Designing a minibinder against a phage tail protein

The binder covers a mostly helical patch of a phage tail protein, where exposed leucine, valine and isoleucine side chains are bordered by glutamates and arginines.

Target sequence: MNWNNLHKAICDTLKAEIPEIQTCEIYPAVRTTIVAPAVFVELASLEAGKDAGTEELALRARFEARIVIDSTIENAPLVVRTLAAEVARVINKNTWGMNVSPAEFLSGESDGFRPELDAYFVWLIEWIHEVHLGQSVWEGGKIKPHSINVGDVNVGK

Starting binder, 65 residues: SPPGETPEEARQRLAFVQAILGPYFAAERLERMFGDLTIDEVERLFRRNGVSDEALAAARRVAAQ

The two are predicted to dock like this:
């Protein structure tokens, strides 16, 4: 599994299916200006998967997408929820053409408590991919994870 | 489409939706998203999601034209 290619495939698919999205990126550490509507994608946590009997490590990878719009637009609460519903529809059952299980949609909810996003209306979408880590995720040497955690809790940045 | 929906009812629903969301979404997307709801169902959904009664009434007037 190449995590950078997976993030790119997710964002490429979302922008292709939902042309209203202006920005789709890995969730940035610091940003002073966002070109909205934006979607920020994050691998939020990794947990043990079901298949422990192979040489491959079986994982459940939990992804978060933050749908971000300017809070000053007319009907912003409806607009952000409408865009989030479209994002959820594209995500659900999607494999992105990658070696992952079909996405399992978990939840959608408002997200008002990321300080770097206080000027925006934000909606959080969560989903799961089951993945098996063989050599491919760690080969290539190009993985630059910004927020990979192993365990039960992931505190995003 | 709702069962038994007339072409005029479909037009009114889309015009209602476009009055609220048209600045942000293409008409084809709005029809796909809301095309299986009646205009009354869409109105209830929009109100639940924070659209004012004034904006809903204005959208109804646009739809009735």
């Amino acid at each position: 599994m190449n995590w950078n290619n997976l993030h790119k495939a997710i964002c490429d698919t979302l922008k292709a299916e939902i042309p209203e999205i202006q920005t789709c990126e890995i969730y940035p550490a610091v940003r002073t200006t966002i070109v909205a509507p934006a979607v920020f994608v994050e691998l939020a946590s990794l947990e043990a998967g079901k298949d422990a009997g192979t040489e491959e490590l079986a994982l459940r990878a939990r992804f978060e997408a933050r749908i971000v719009i300017d809070s000053t637009i007319e009907n912003a609460p409806l607009v952000v929820r409408t865009l989030a519903a479209e994002v959820a529809r594209v995500i659900n059952k999607n494999t992105w053409g990658m070696n992952v299980s079909p996405a399992e949609f978990l939840s959608g909810e408002s997200d008002g408590f990321r300080p770097e996003l206080d000027a925006y209306f934000v909606w959080l979408i969560e989903w799961i991919h089951e993945v098996h880590l063989g050599q491919s995720v760690w080969e290539g040497g190009k993985i630059k994870p910004h927020s990979i955690n192993v365990g039960d809790v992931n505190v995003g940045k | 489409s709702p069962p038994g929906e007339t072409p005029e009812e479909a037009r009114q629903r889309l015009a209602f939706v476009q009055a609220i969301l048209g600045p942000y979404f293409a008409a084809e997307r709005l029809e796909r998203m809301f095309g299986d709801l009646t205009i009354d169902e869409v109105e209830r959904l929009f109100r639940r999601n924070g659209v004012s009664d004034e904006a809903l009434a204005a959208a109804r007037r646009v739809a009735a034209q």

All structures and shifts in binding described here are computed, and none has been checked by measurement. Below, residues such as L78 belong to the target, while "position" always refers to the binder. Each candidate is made from the working design, meaning the best one so far.

1. The changes are L to F at position 21, where the first helix rests on L78, and M to A at position 33, where the second helix meets T82 and E86. Predicted binding is greatly weakened relative to the start, which remains the working design. No reliable bound arrangement emerges. The ring may crowd L78, but the two changes cannot be separated here.

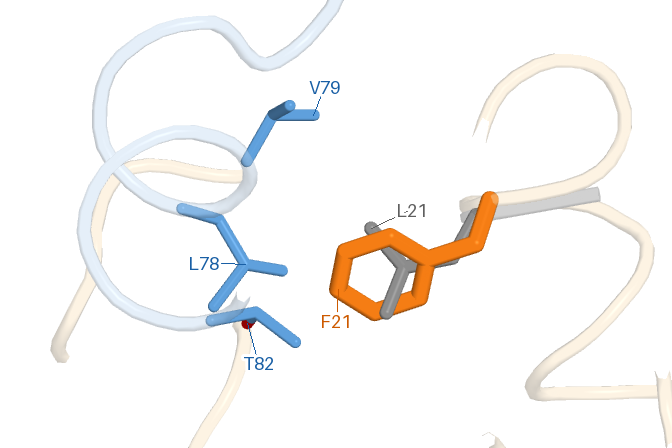
L to F at position 21 near L78, V79 and T82, with the old side chain gray, the new one orange and target residues blue. Only one of the repeated predictions is pictured each time, with dashes for its possible hydrogen bonds; the text goes by what most predictions agree on, which may be fewer bonds.

2. This candidate combines A to P at position 27, R to T at 29, F to Y at 34 and N to T at 49. The alanine has no steady contact, the arginine forms salt bridges with E20 and E86 and hydrogen-bonds to the E17 backbone, the phenylalanine grazes T82, and the asparagine touches L78 and hydrogen-bonds to R81. Versus the start, this is predicted to be the stronger binder, so all four changes enter the working design. The threonine at position 29 hydrogen-bonds to E20 and still touches E86, the tyrosine packs against T82 and hydrogen-bonds to it, and position 49 meets P77, L78 and R81. The proline makes no lasting contact. Elsewhere, position 33 trades T82 for A85, and position 51 slips away from L78. Hydroxyls pairing with polar target groups plausibly help, though no change is isolated.

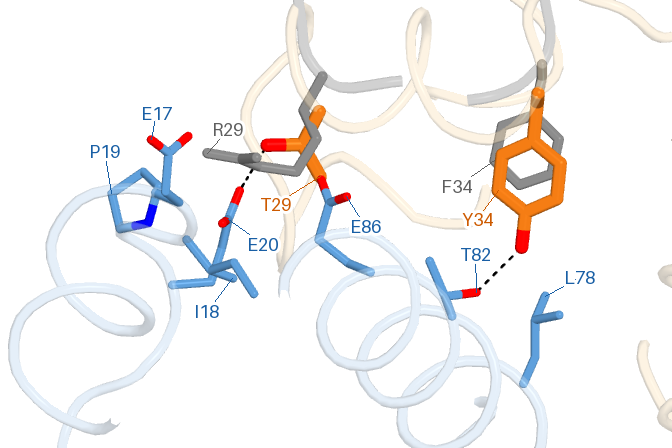
R to T at position 29 and F to Y at 34, with target residues including E20, T82 and E86.

3. Next come Y to F at position 24, M to Y at 33, F to I at 46 and V to Q at 51. The original tyrosine lies on I73 and V79 and hydrogen-bonds to the E74 backbone, the methionine touches A85 and E86, the phenylalanine covers L78, and the valine brushes N75 and L78. Together the changes make predicted binding far weaker and are dropped. The binder has no dependable placement, perhaps because it loses both a hydrogen bond and aromatic cover for L78.

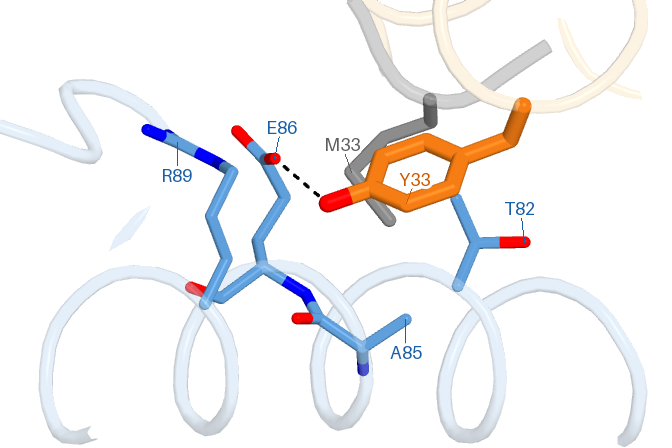
M to Y at position 33, beside T82, A85, E86 and R89.

4. Here the changes are L to Y at position 21, A to H at 26, R to Y at 32 and Y to Q at 34. Beforehand, the leucine contacts L78 and V79, the alanine's backbone hydrogen-bonds to E20, the arginine pairs with E86 and lies against R89, and the tyrosine bonds to T82. Should these be adopted, the target is expected to be held far more weakly, so they are left out. The complex is too uncertain to interpret, though lost charge pairing and crowding near L78 are both plausible.

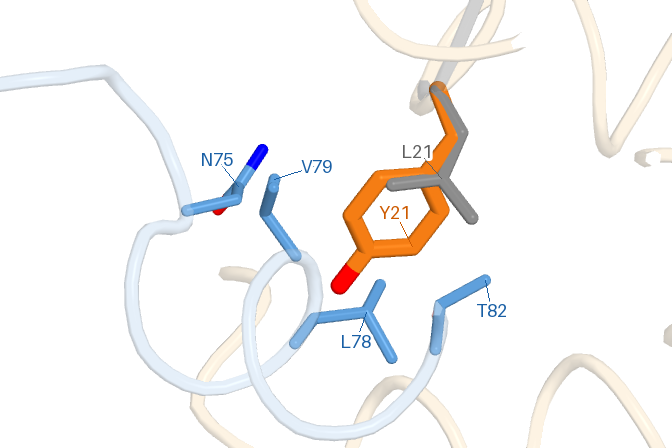
L to Y at position 21, overlaid on the working design's pose near L78, V79 and T82.

5. R to M at position 32 replaces the partner of E86, and Y to E at position 34 replaces the ring on T82. Think of the pair as a large predicted downgrade to binding, leaving the working design as it is. No trustworthy contacts result. Removing a positive charge and adding a negative one probably suits this glutamate-lined site poorly.

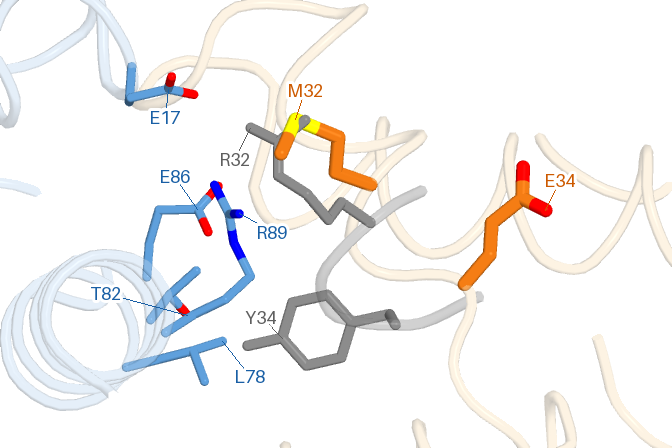
R to M at position 32 and Y to E at 34, overlaid on the working design's pose near T82, E86 and R89.

6. This candidate has F to R at position 25, whose ring sits among E20, V79, T82 and L83, and R to K at position 32, opposite E86. It is modelled to bind much less strongly than the working design and is set aside. No clear binding mode appears. Lysine keeps its position's charge, so the likelier problem is putting arginine against V79 and L83.

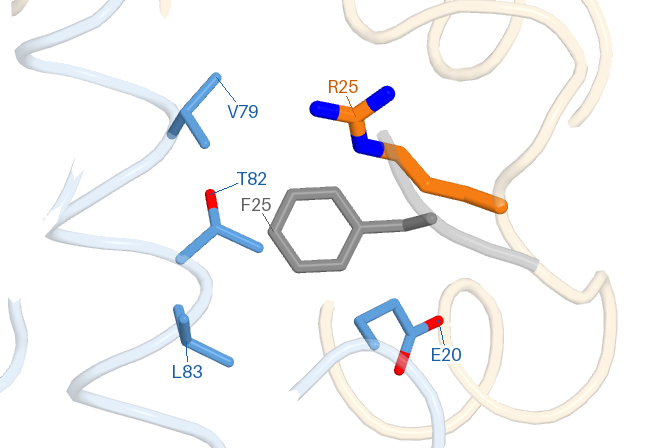
F to R at position 25, overlaid on the working design's pose among E20, V79, T82 and L83.

7. The changes are F to G at position 25, A to V at 26, T to I at 29 and F to H at 46. The first three original residues all contact E20, with the ring also reaching V79, T82 and L83, while the fourth covers L78. The computed verdict is sharply weakened binding, and nothing is kept. The binder's placement is uncertain. Glycine presumably leaves a hydrophobic gap, and isoleucine cannot reproduce threonine's hydrogen bond.

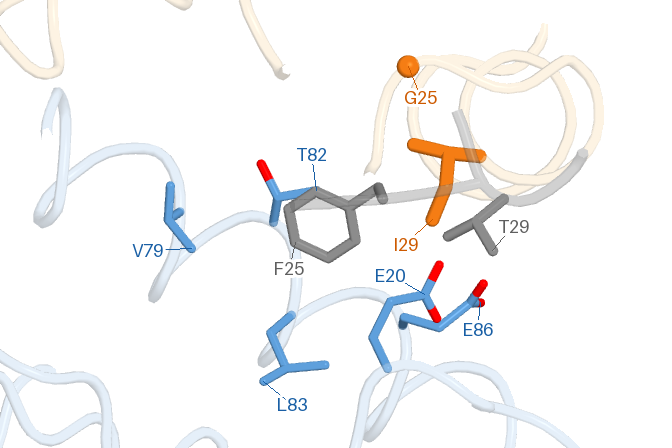
T to I at position 29 and F to G at 25, overlaid on the working design's pose near E20, L83 and E86.

8. M to A at position 33 shortens a side chain touching A85 and E86, while L to T at position 45 alters one with no steady target contact. Versus the working design, this is predicted to be the stronger binder, and both changes carry forward. The alanine still touches E86, and the arginine at position 32 gains a hydrogen bond to the E17 backbone and stops packing against R89. A smaller neighbour may let that arginine settle better, although position 45 could contribute in ways the contacts don't show. The same alanine appears in candidate 1, which casts suspicion on the phenylalanine there, albeit in a different background.

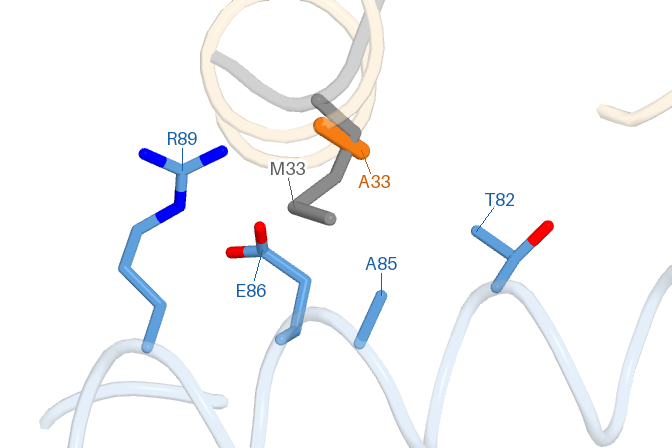
M to A at position 33, beside T82, A85, E86 and R89.

9. Now take L to W at position 21, T to S at 29, A to F at 33 and T to L at 49. The leucine currently touches L78, V79 and T82, position 29 bonds to E20, the alanine meets E86, and position 49 rests on L78 and R81. The set makes modelled binding much weaker and is discarded. No convincing complex forms, possibly because three enlarged side chains overfill the interface.

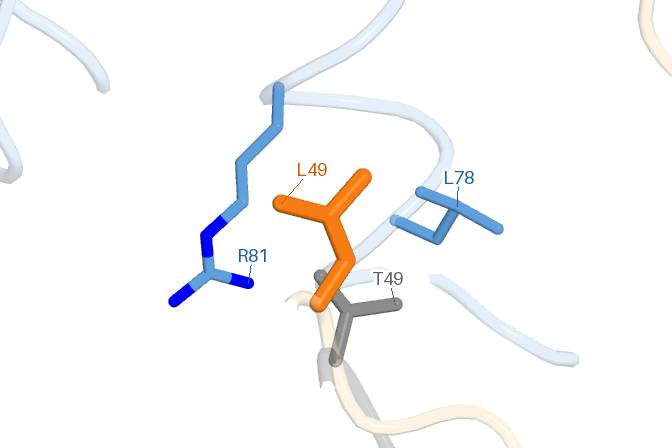
T to L at position 49, beside L78 and R81.

10. L to K at position 21 and Y to K at position 24 replace residues that together cover I73, L78, V79 and T82 and bond to E74. With these adopted, the predicted hold on the target would be far weaker, so the working design stands. New contacts cannot be assigned, but burying charged amines against this largely nonpolar surface is probably costly.

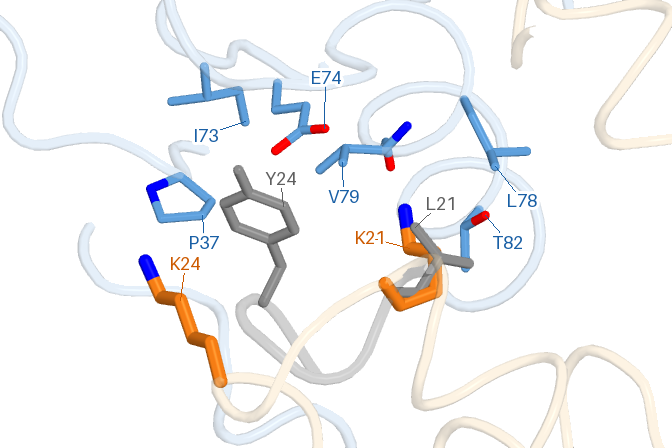
Y to K at position 24 and L to K at 21, overlaid on the working design's pose near I73, E74, L78 and V79.

11. Y to F at position 24 and Y to F at position 34 remove the hydroxyls from tyrosines bonded to the E74 backbone and T82, respectively. Consider this a predicted downgrade, with neither change kept. Both rings retain their packing, but both hydrogen bonds disappear. Position 21 also loses V79, and position 49 loses R81. At least one hydroxyl seems to matter, though the pair cannot tell us which.

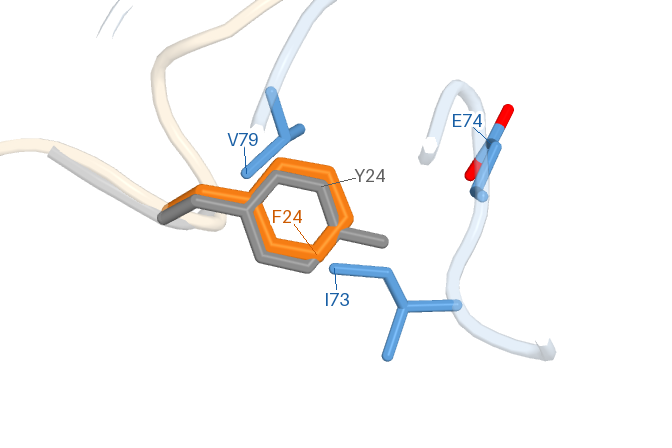
Y to F at position 24, beside I73, E74 and V79.

12. The changes are A to E at position 26, whose backbone bonds to E20, and V to S at position 51, which only skims N75 and L78. The candidate is computed to bind much less strongly than the working design and is dropped. Its bound geometry is unresolved, but repulsion between the new glutamate and E20 is a reasonable guess.

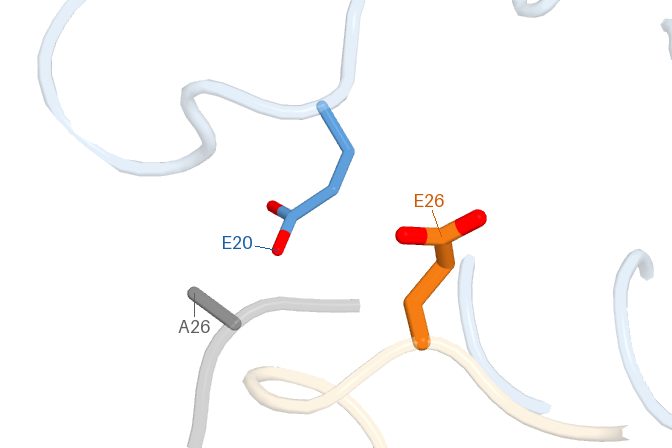
A to E at position 26, overlaid on the working design's pose beside E20.

13. This candidate carries I to V at position 20, F to Y at 25, R to K at 32 and F to I at 46. Beforehand, position 20 grazes N75 and L78, position 25 nestles among E20, V79, T82 and L83, position 32 bonds with E17, E86 and R89, and position 46 covers L78. Predicted binding is greatly weakened, so none is retained. There is no reliable pose to explain why. Even conservative swaps may add up, for example by burying a hydroxyl near L83 while losing arginine's reach.

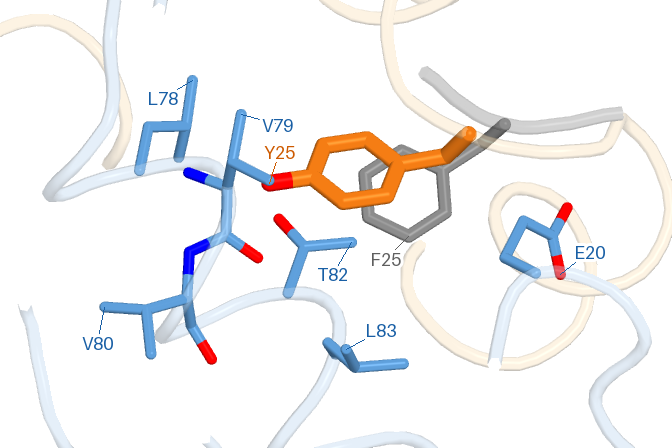
F to Y at position 25, overlaid on the working design's pose near E20, V79, T82 and L83.

14. Next are Y to K at position 24, F to D at 25, Y to H at 34 and T to N at 49. The three original rings span I73, V79, T82 and L83, and the threonine meets L78 and R81. Versus the working design, this is expected to be by far the weaker binder, and it is rejected. It finds no well-defined seat. The starting design docks with asparagine at position 49, so the charges replacing rings are likelier causes.

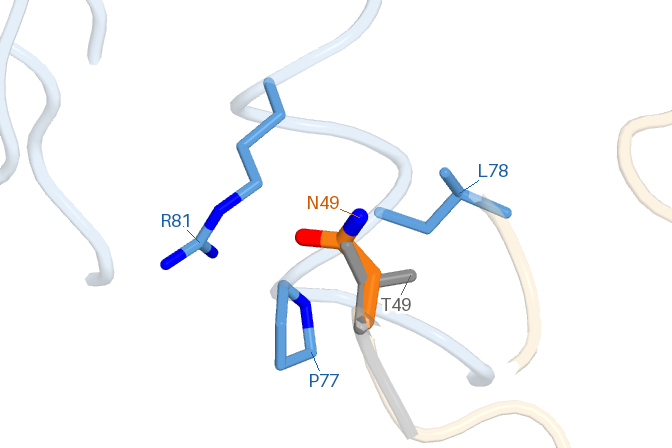
T to N at position 49, overlaid on the working design's pose near P77, L78 and R81.

15. The changes are L to K at position 21, Y to L at 24, R to I at 32 and F to I at 46. The old residues cover I73, L78 and V79 and supply bonds to E74, E17 and E86. The combination makes predicted binding far weaker and is not carried forward. No credible docking results, probably reflecting the loss of both hydrophobic cover and polar anchors.

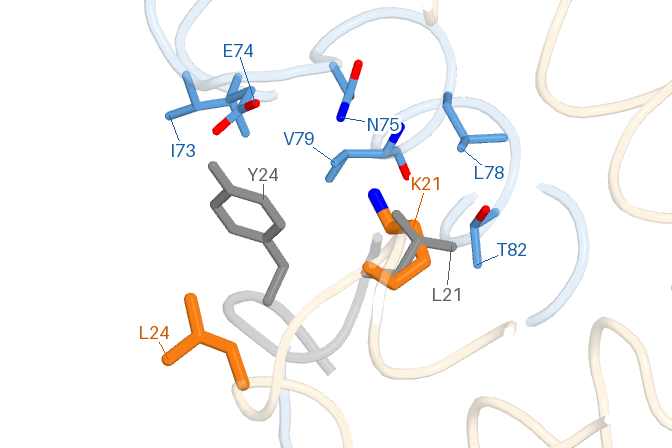
Y to L at position 24 and L to K at 21, overlaid on the working design's pose near I73, E74, L78 and V79.

16. I to H at position 20 alters a light contact with N75 and L78, and R to D at position 32 reverses the charge facing E86. Should these be adopted, the target is predicted to be held more weakly, so the working design stays. The binder sits differently, with histidine hydrogen-bonding to E86 and aspartate just reaching P77. Repulsion from E86 may disfavor the earlier arrangement.

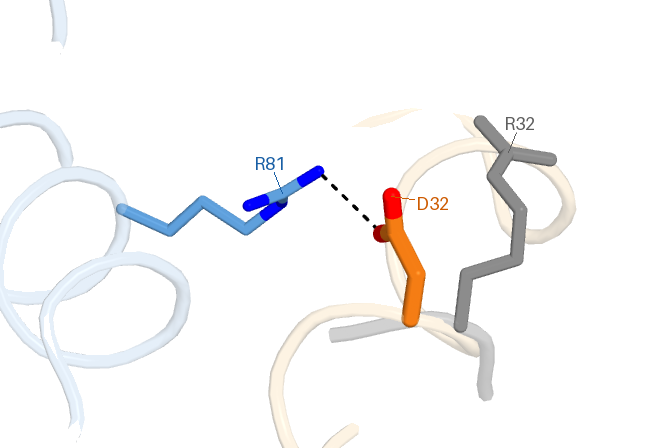
R to D at position 32 near R81, with the working design overlaid on the candidate's pose.

The best design overall is candidate 8, which includes the changes from candidate 2. It is predicted to bind far better than the start, with a confidently modelled interface.

Final sequence: SPPGETPEEARQRLAFVQAILGPYFAPETLERAYGDLTIDEVERTFRRTGVSDEALAAARRVAAQ

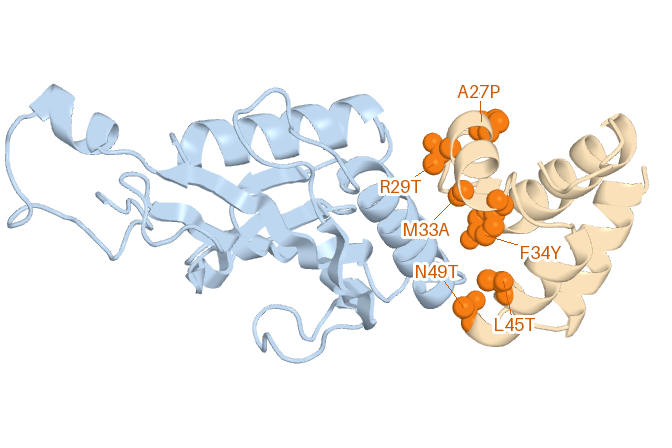
The final complex, with the target pale blue, the binder pale orange and side chains that differ from the start as orange spheres.

For this target, the predictions favor a hydrophobic centre over L78, V79 and L83, built from leucine at position 21 and phenylalanines at 25 and 46. Around it, they favor tyrosines at positions 24 and 34 to bond with the E74 backbone and T82, and threonine at 49 against L78 and R81. Along the acidic edge, they favor alanine at position 26 and threonine at 29 bonding to E20, plus arginine at 32 pairing with E86 beside a small residue at 33. They disfavor charges in the centre, bulky rings at position 21, acidic side chains near E20 or E86, and removing both tyrosine hydroxyls. Since every candidate combines changes, each single-position preference remains an inference.